# Redesigning a minibinder for a bacterial histone family DNA-binding protein

The target was a histone family DNA-binding protein from bacteria.

Target sequence: MFTKAQFVDELKNALPDVLTTKVEAEKTFDAFCAILAKGIESDEGVRLPGVGSFSLKQRPAREGRNPQTGKAIKIPAKRAVKFATAKGLDEALNK

Starting binder sequence: SNEEEEESEEERRRRERLRILFKLWLGMMVIAYFKINENVSESKKEKLKRFLERLLKKAEKIDPELAKDIREALEALS

Folding the sequences together gives this model.
């Protein structure tokens, strides 16, 4: 399984003229993760060409019941991440 | 050699697709870094552009949909 360290090494090896130090490659990996997380939060989602798309799905607030009293309680809305694989990735793995 | 059975053309093409896709991912990580770091030189941006353009040439021979994805990454860089 690819670790962060392996990704960092591959980044530097693939783009040595752009990422001249290991620290630059580490910052590149961290920047990608941060932007991905921020994009997912934005409601616009994130499309990664050749990989897939991340989006938010809102689970609405609803009522539940207090099991001790039987009275209605408010269950707050929650957000969930949804991922859809790109067609090109599916084809590269299976074609 | 008798031990080296011919790798099928399909298997070789599949490995090349995955290799190109992996390099595209690496390129997209660098694009993300450039968007956060306003001090990236134009020389470094040009080097990334050339990396993606070389990758595009390989992909166009193998997988038009992968080539499309690389073109979108090039647009995001500009």
């Amino acid at each position: 399984m690819f670790t962060k360290a392996q990704f960092v090494d591959e980044l530097k090896n693939a783009l040595p003229d752009v990422l001249t130090t290991k620290v630059e490659a580490e910052k590149t990996f961290d920047a990608f993760c941060a932007i991905l997380a921020k994009g997912i939060e934005s409601d616009e989602g994130v499309r990664l060409p050749g990989v897939g798309s991340f989006s938010l799905k809102q689970r609405p607030a609803r009522e539940g019941r207090n099991p001790q009293t039987g009275k209605a309680i408010k269950i707050p809305a929650k957000r969930a991440v949804k991922f859809a694989t790109a067609k090109g990735l599916d084809e590269a793995l299976n074609k | 050699s008798n031990e080296e059975e011919e790798e099928s053309e399909e298997e070789r093409r599949r490995r090349e697709r995955l290799r190109i896709l992996f390099k595209l991912w690496l390129g997209m990580m660098v694009i993300a870094y450039f968007k956060i770091n306003e001090n990236v030189s134009e020389s470094k941006k040009e080097k990334l552009k050339r990396f993606l353009e070389r990758l595009l040439k390989k992909a166009e021979k193998i997988d038009p949909e992968l080539a499309k994805d690389i073109r979108e990454a090039l647009e995001a860089l500009s």

All structures and outcomes below are computer predictions, and none was measured in the laboratory.

## Round 1: A32L

Against the target, A32L made for an essentially unchanged binder in the prediction. On the binder's second helix, A32 lay against target F32, and the longer leucine also reached target I35. Although leucine suited these nonpolar neighbours chemically, the added reach brought no clear benefit, and alanine stayed.

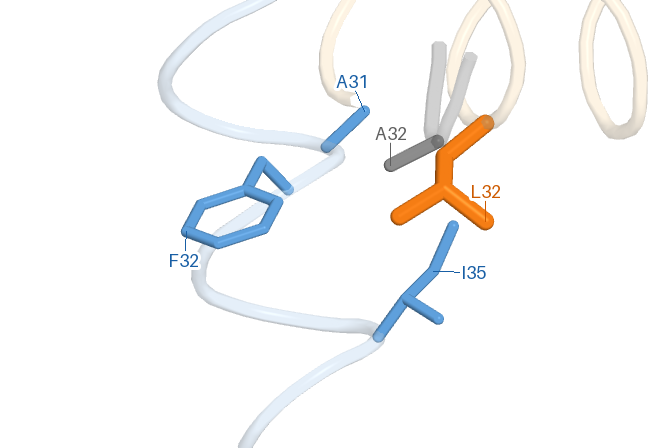
A32L near target A31, F32 and I35, with the old side chain in gray, the new one in orange and target residues in blue. Each close-up shows one of several predicted models, with close polar atoms joined by dashes; the text counts only contacts that most of the models share.

## Round 2: I36V

The binder with I36V was predicted to roughly match the best design so far. One turn further along helix 2, I36 rested against target A31 and I35. Valine, shorter by a carbon, kept only I35, which suggested that reaching A31 from here mattered little. The change was not kept.

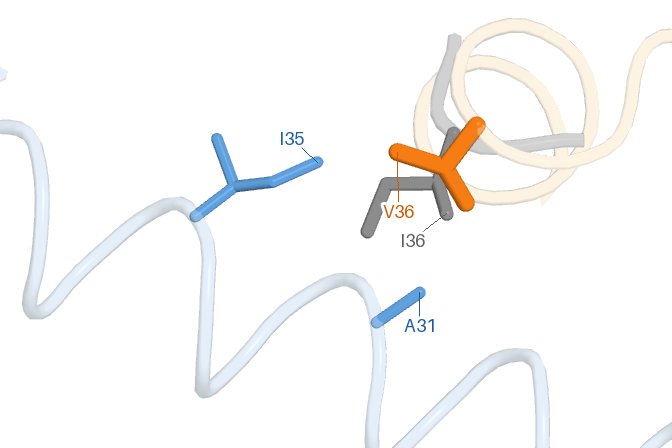
I36V beside target A31 and I35.

## Round 3: K44M

For K44M, the predicted outcome was a loss of affinity. K44, on binder helix 3, lay against target V18, hydrogen-bonded to its backbone and formed a salt bridge with target E24. Methionine has a similar length but no charged amino group, so losing those polar bonds was a plausible cause. The variant could not be placed reliably on the target, and lysine stayed.

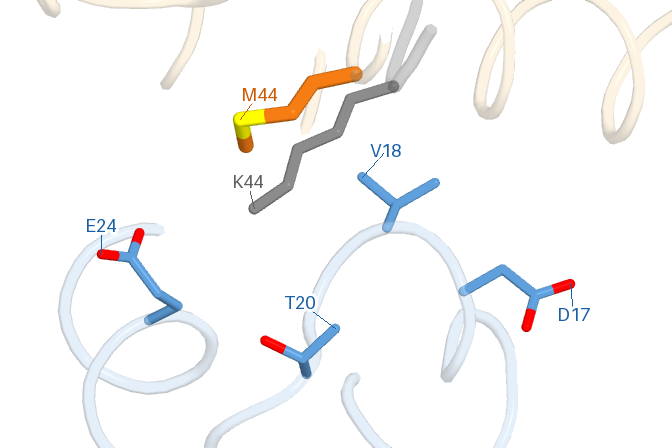
K44M with target D17, V18, T20 and E24.

## Round 4: E65G

The next change was E65G. Relative to the best design so far, computed affinity was neither clearly raised nor lowered. At this position on binder helix 4, neither glutamate nor glycine made lasting contact with the target, consistent with the lack of effect. E65 was retained.

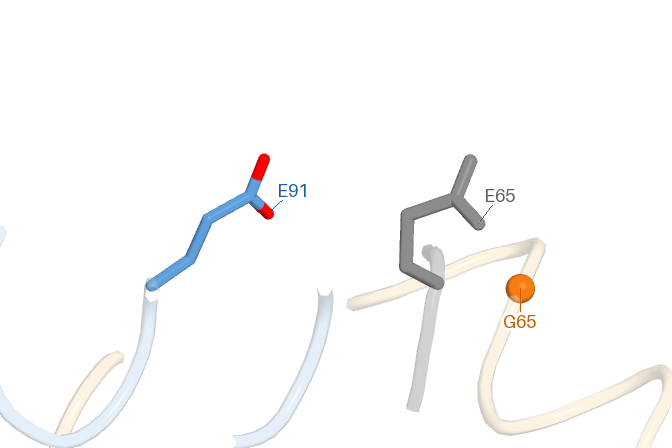
E65G shown with target E91.

## Round 5: L24R/F34E

According to the prediction, the L24R/F34E variant bound the target worse than the best design so far. On binder helix 2, L24 had grazed target P49, while F34 had covered target V18. The variant's placement was too uncertain to assign new contacts. Putting charges beside nonpolar residues may have been costly, but neither change could be blamed alone, and both were dropped.

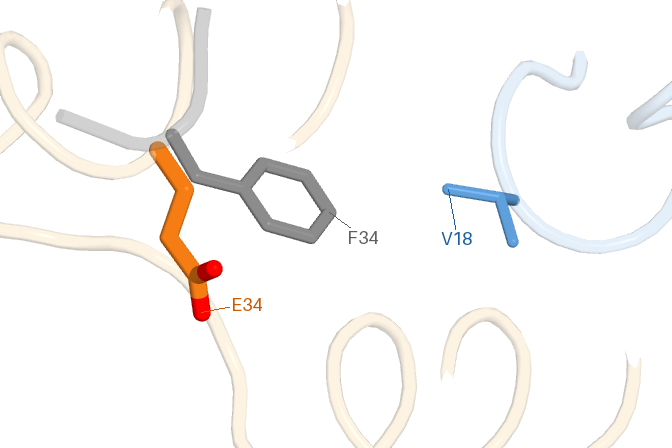
F34E beside target V18.

## Round 6: D69L

With D69L, the modelled association with the target seemed to hold. D69, on binder helix 4, sat against target P49, and leucine did the same. A nonpolar side chain might look like a better partner for the proline ring, but it offered no evident advantage. The starting sequence remained the best design so far.

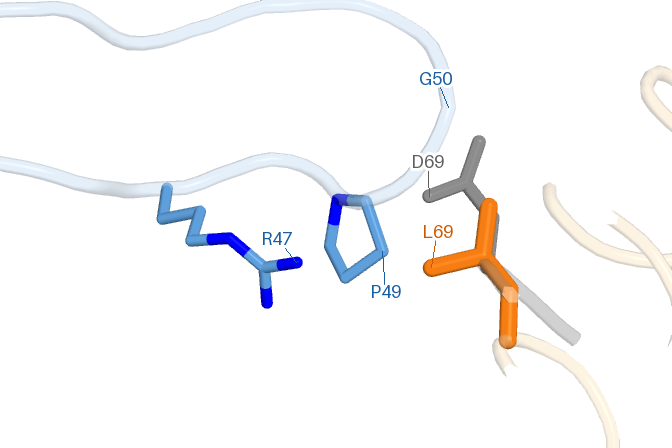
D69L with target R47, P49 and G50.

## Round 7: L18M/F51Y

L18M/F51Y made for a better predicted binder against the target. On binder helix 2, L18 had only brushed target A92, whereas the longer, flexible methionine settled against L89 and A92. On helix 3, tyrosine preserved the contacts of F51 with target A14 and L15. Fuller nonpolar packing at position 18 was a possible explanation, although this round could not separate the two changes. Both were carried forward.

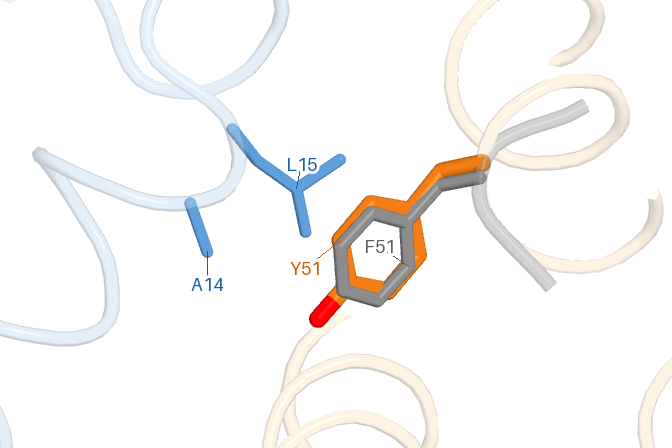
F51Y beside target A14 and L15.

## Round 8: W25L

The binder with W25L was predicted to outbind the best design so far. W25, in the middle of binder helix 2, had touched target F32 and V51, while leucine touched only F32. The contacts alone did not explain the gain. Perhaps the bulky indole crowded this nonpolar patch and leucine let the helix sit more comfortably. W25L joined L18M/F51Y.

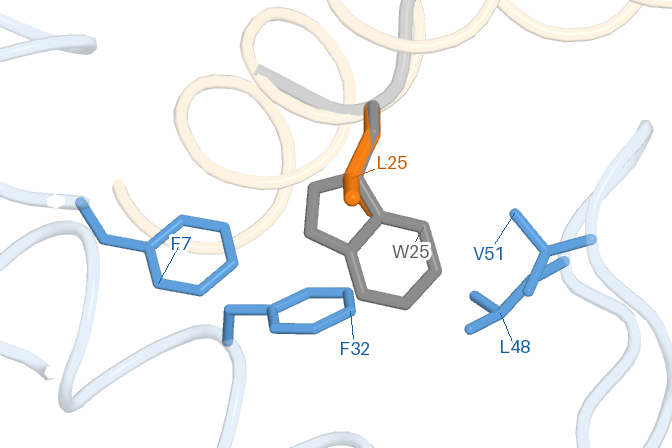
W25L among target F7, F32, L48 and V51.

## Round 9: M18Y

For M18Y, the calculation returned a loss of affinity. In the best design so far, binder M18 leaned on target L89. Tyrosine only skimmed target G88, L89 and A92, though binder L24 gained contact with target P49. The polar hydroxyl may have kept the ring from settling into this largely nonpolar patch. Methionine stayed.

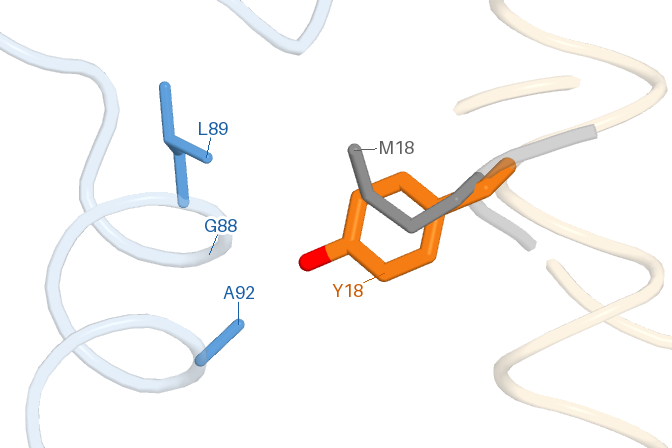
M18Y with target G88, L89 and A92.

## Round 10: R14M/F34W

Next came R14M/F34W, both on binder helix 2. Predicted affinity was lowered relative to the best design so far. R14 had rested on target A92, which methionine scarcely reached, while tryptophan kept the contact of F34 with target V18.

Elsewhere, binder R17, M18 and L21 gained contacts with target A92, L93 and L89, respectively, but binder V30 lost its packing with target L15, as did binder K44 with target V18. Either removing the arginine or enlarging the ring could have shifted the fit. Neither change was kept.

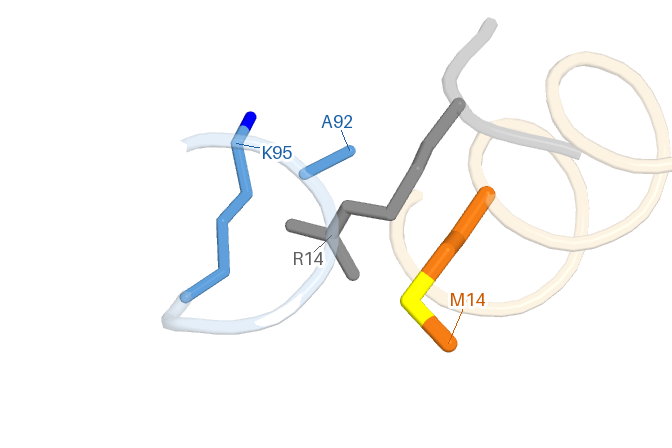
R14M near target A92 and K95.

## Round 11: K44I/E72P

According to the prediction, the K44I/E72P variant bound far worse than the best design so far. Isoleucine could not reproduce the bonds from binder K44 to target E24 and the V18 backbone. Proline could not replace the salt bridge from binder E72 to target R47, and may also have distorted helix 4. No reliable bound arrangement emerged, and each change's share of the loss was unknown. Both were discarded.

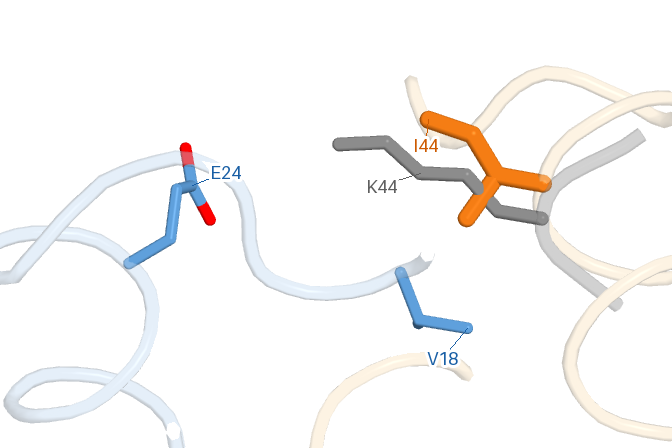
K44I with target V18 and E24.

## Round 12: F22D

With F22D, the computed association seemed to stay about level. F22, on binder helix 2, had lain against target F2 and E10, whereas aspartate found no stable partner. Binder L21 and L24 picked up target P49, and binder V30 reached target L19, while binder R14 and M29 lost target A92 and F29, respectively. These gains may have offset the losses, including that of the aromatic ring. F22 was retained.

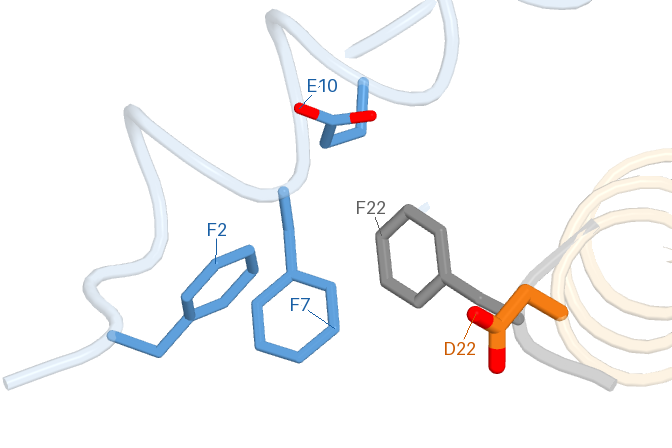
F22D with target F2, F7 and E10.

## Round 13: L21N/Y51F

Against the target, L21N/Y51F made for a worse binder in the model. On binder helix 2, asparagine stayed against target G50 as leucine had, but put a polar amide where there had been hydrocarbon. On helix 3, the restored phenylalanine kept target L15 and lost A14.

Other contacts shifted both ways: for example, binder L25 gained target L48, while binder L26 lost target E10. The added amide, the missing hydroxyl or both could have been responsible, and the pair was dropped.

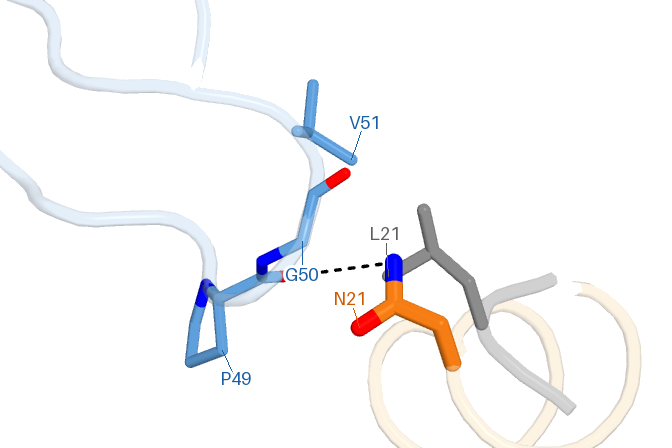
L21N beside target P49, G50 and V51.

## Round 14: L21F/L25F

The binder with L21F/L25F was predicted to underperform the best design so far. On helix 2, F21 still met target G50, and F25 reached target F7 and V51 as well as F32. Further along, however, binder I36 lost target I35. The larger rings may have propped the helix away from the target, in line with the earlier preference for leucine over tryptophan at position 25, though neither was tested alone. Both leucines stayed.

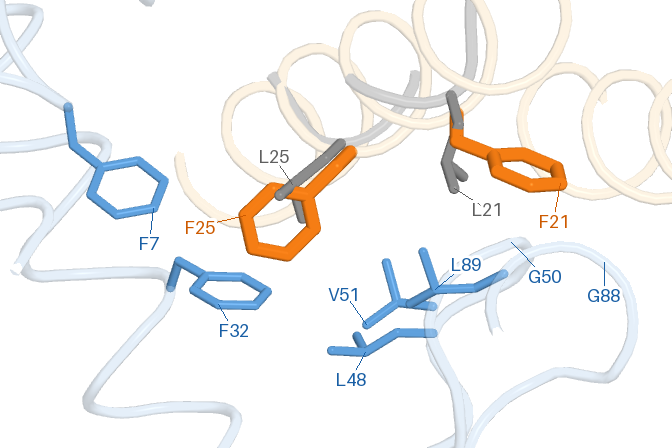
L21F/L25F among target F7, F32, L48, G50, V51, G88 and L89.

## Round 15: M18F

For M18F, the predicted outcome was a gain of affinity. Where binder M18 had met target L89, phenylalanine spread across L89, A92 and L93. Binder R17 took over from R14 at target A92, and binder F22 and M28 gained target F7 and L48, respectively, although binder D69 lost a salt bridge to target R47.

Tyrosine had fared worse in the same background and differs only by its hydroxyl, so this patch appeared to favor a wholly nonpolar ring. M18F was carried forward with W25L and F51Y.

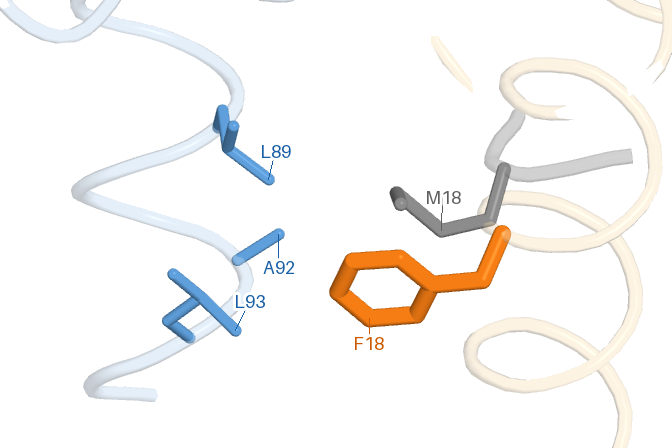
M18F with target L89, A92 and L93.

## Round 16: V30A

The next change was V30A. Expected affinity fell far below that of the best design so far. V30, on binder helix 2, had fitted against target L15 and T28, but alanine hardly reached either, and binder F22 lost target F7. Trimming the branched side chain probably left a gap in the interface. Valine stayed.

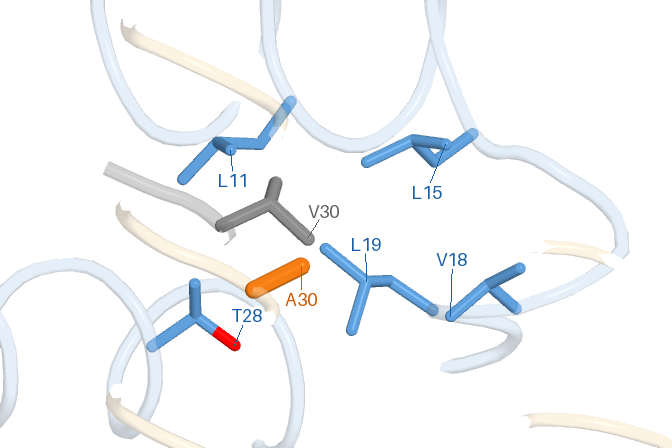
V30A among target L11, L15, V18, L19 and T28.

## Round 17: L26V

In the prediction, the L26V variant bound much more weakly than the best design so far. L26, on binder helix 2, had contacted target E10 and L11, while valine met L11, A14 and L15. Despite some new contacts nearby, binder F18 lost target L89 and L93, and binder R17 lost target A92. Valine is shorter and branches closer to the backbone, which may have shifted the helix off that patch. Leucine was retained.

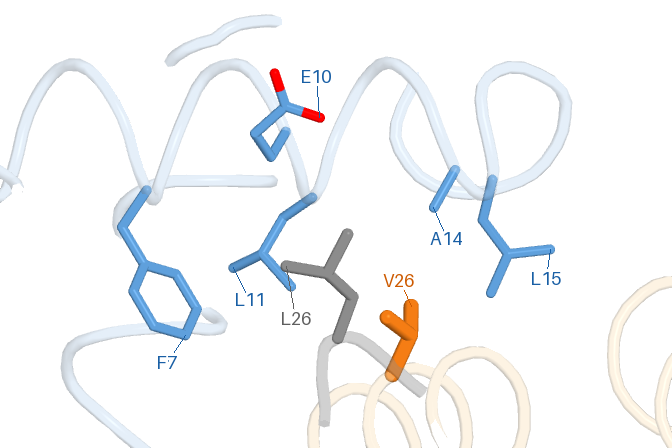
L26V with target F7, E10, L11, A14 and L15.

## Round 18: D69E

With D69E, the modelled association seemed to deteriorate sharply. D69, on binder helix 4, had nestled against target P49 and G50. The longer glutamate kept P49 and formed a salt bridge with target R47, but left G50. Binder V30 gained target L19, while binder R17 lost target A92 and binder F22 lost target F2 and F7.

Those distant losses may have outweighed the new salt bridge, but the cause was unclear, since leucine had been tolerated here in the starting design. Aspartate stayed.

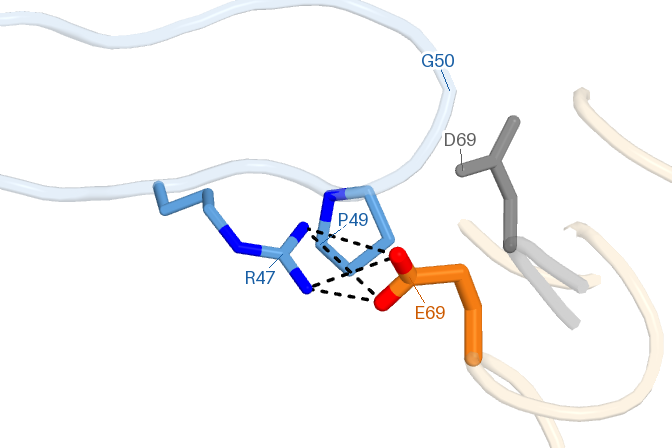
D69E beside target R47, P49 and G50.

## The resulting design: L18F/W25L/F51Y

The best design overall came from round 15 and differed from the start by L18F/W25L/F51Y. It was predicted to bind far better than the starting binder, and its interface was modelled with confidence.

Final binder sequence: SNEEEEESEEERRRRERFRILFKLLLGMMVIAYFKINENVSESKKEKLKRYLERLLKKAEKIDPELAKDIREALEALS

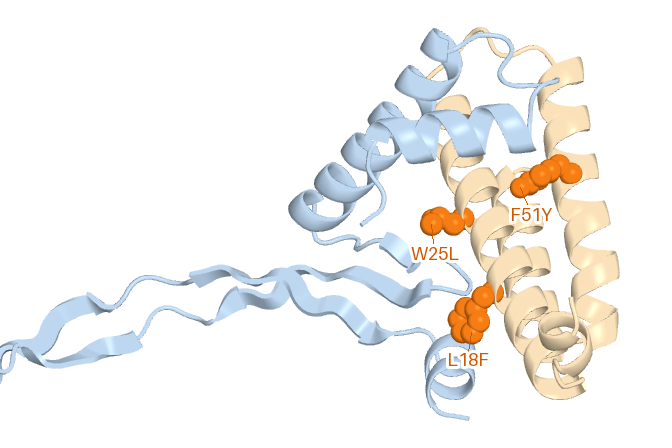
The whole final complex, with the target in pale blue, the binder in pale orange and the side chains of L18F/W25L/F51Y as orange spheres.

## What this target wants from a binder

The predictions favored a largely nonpolar face on binder helix 2, with side chains of the proper size. Position 18 did best with phenylalanine against target L89, A92 and L93, and position 25 with leucine in place of a large ring. Binder L26, against target E10 and L11, and binder V30, against target L15 and T28, both suffered greatly when shortened. Binder M28, M29 and Y33 also lined the interface but were never varied.

Around that face, the favored design kept binder K44 bonded to target E24 and the V18 backbone, binder D69 against target P49 and G50, and binder E72 paired with target R47. Binder Y51 lay over target A14 and L15, although it and E72 were only changed alongside other residues.

The predictions argued against tyrosine at binder position 18, glutamate at 69, removing the lysine at 44 and shrinking 26 or 30. Paired changes that added charges at 24 and 34, or rings at 21 and 25, were also disfavored. Extra contacts alone did not ensure better predicted binding; what seemed to matter was filling each site without disturbing the rest of the interface.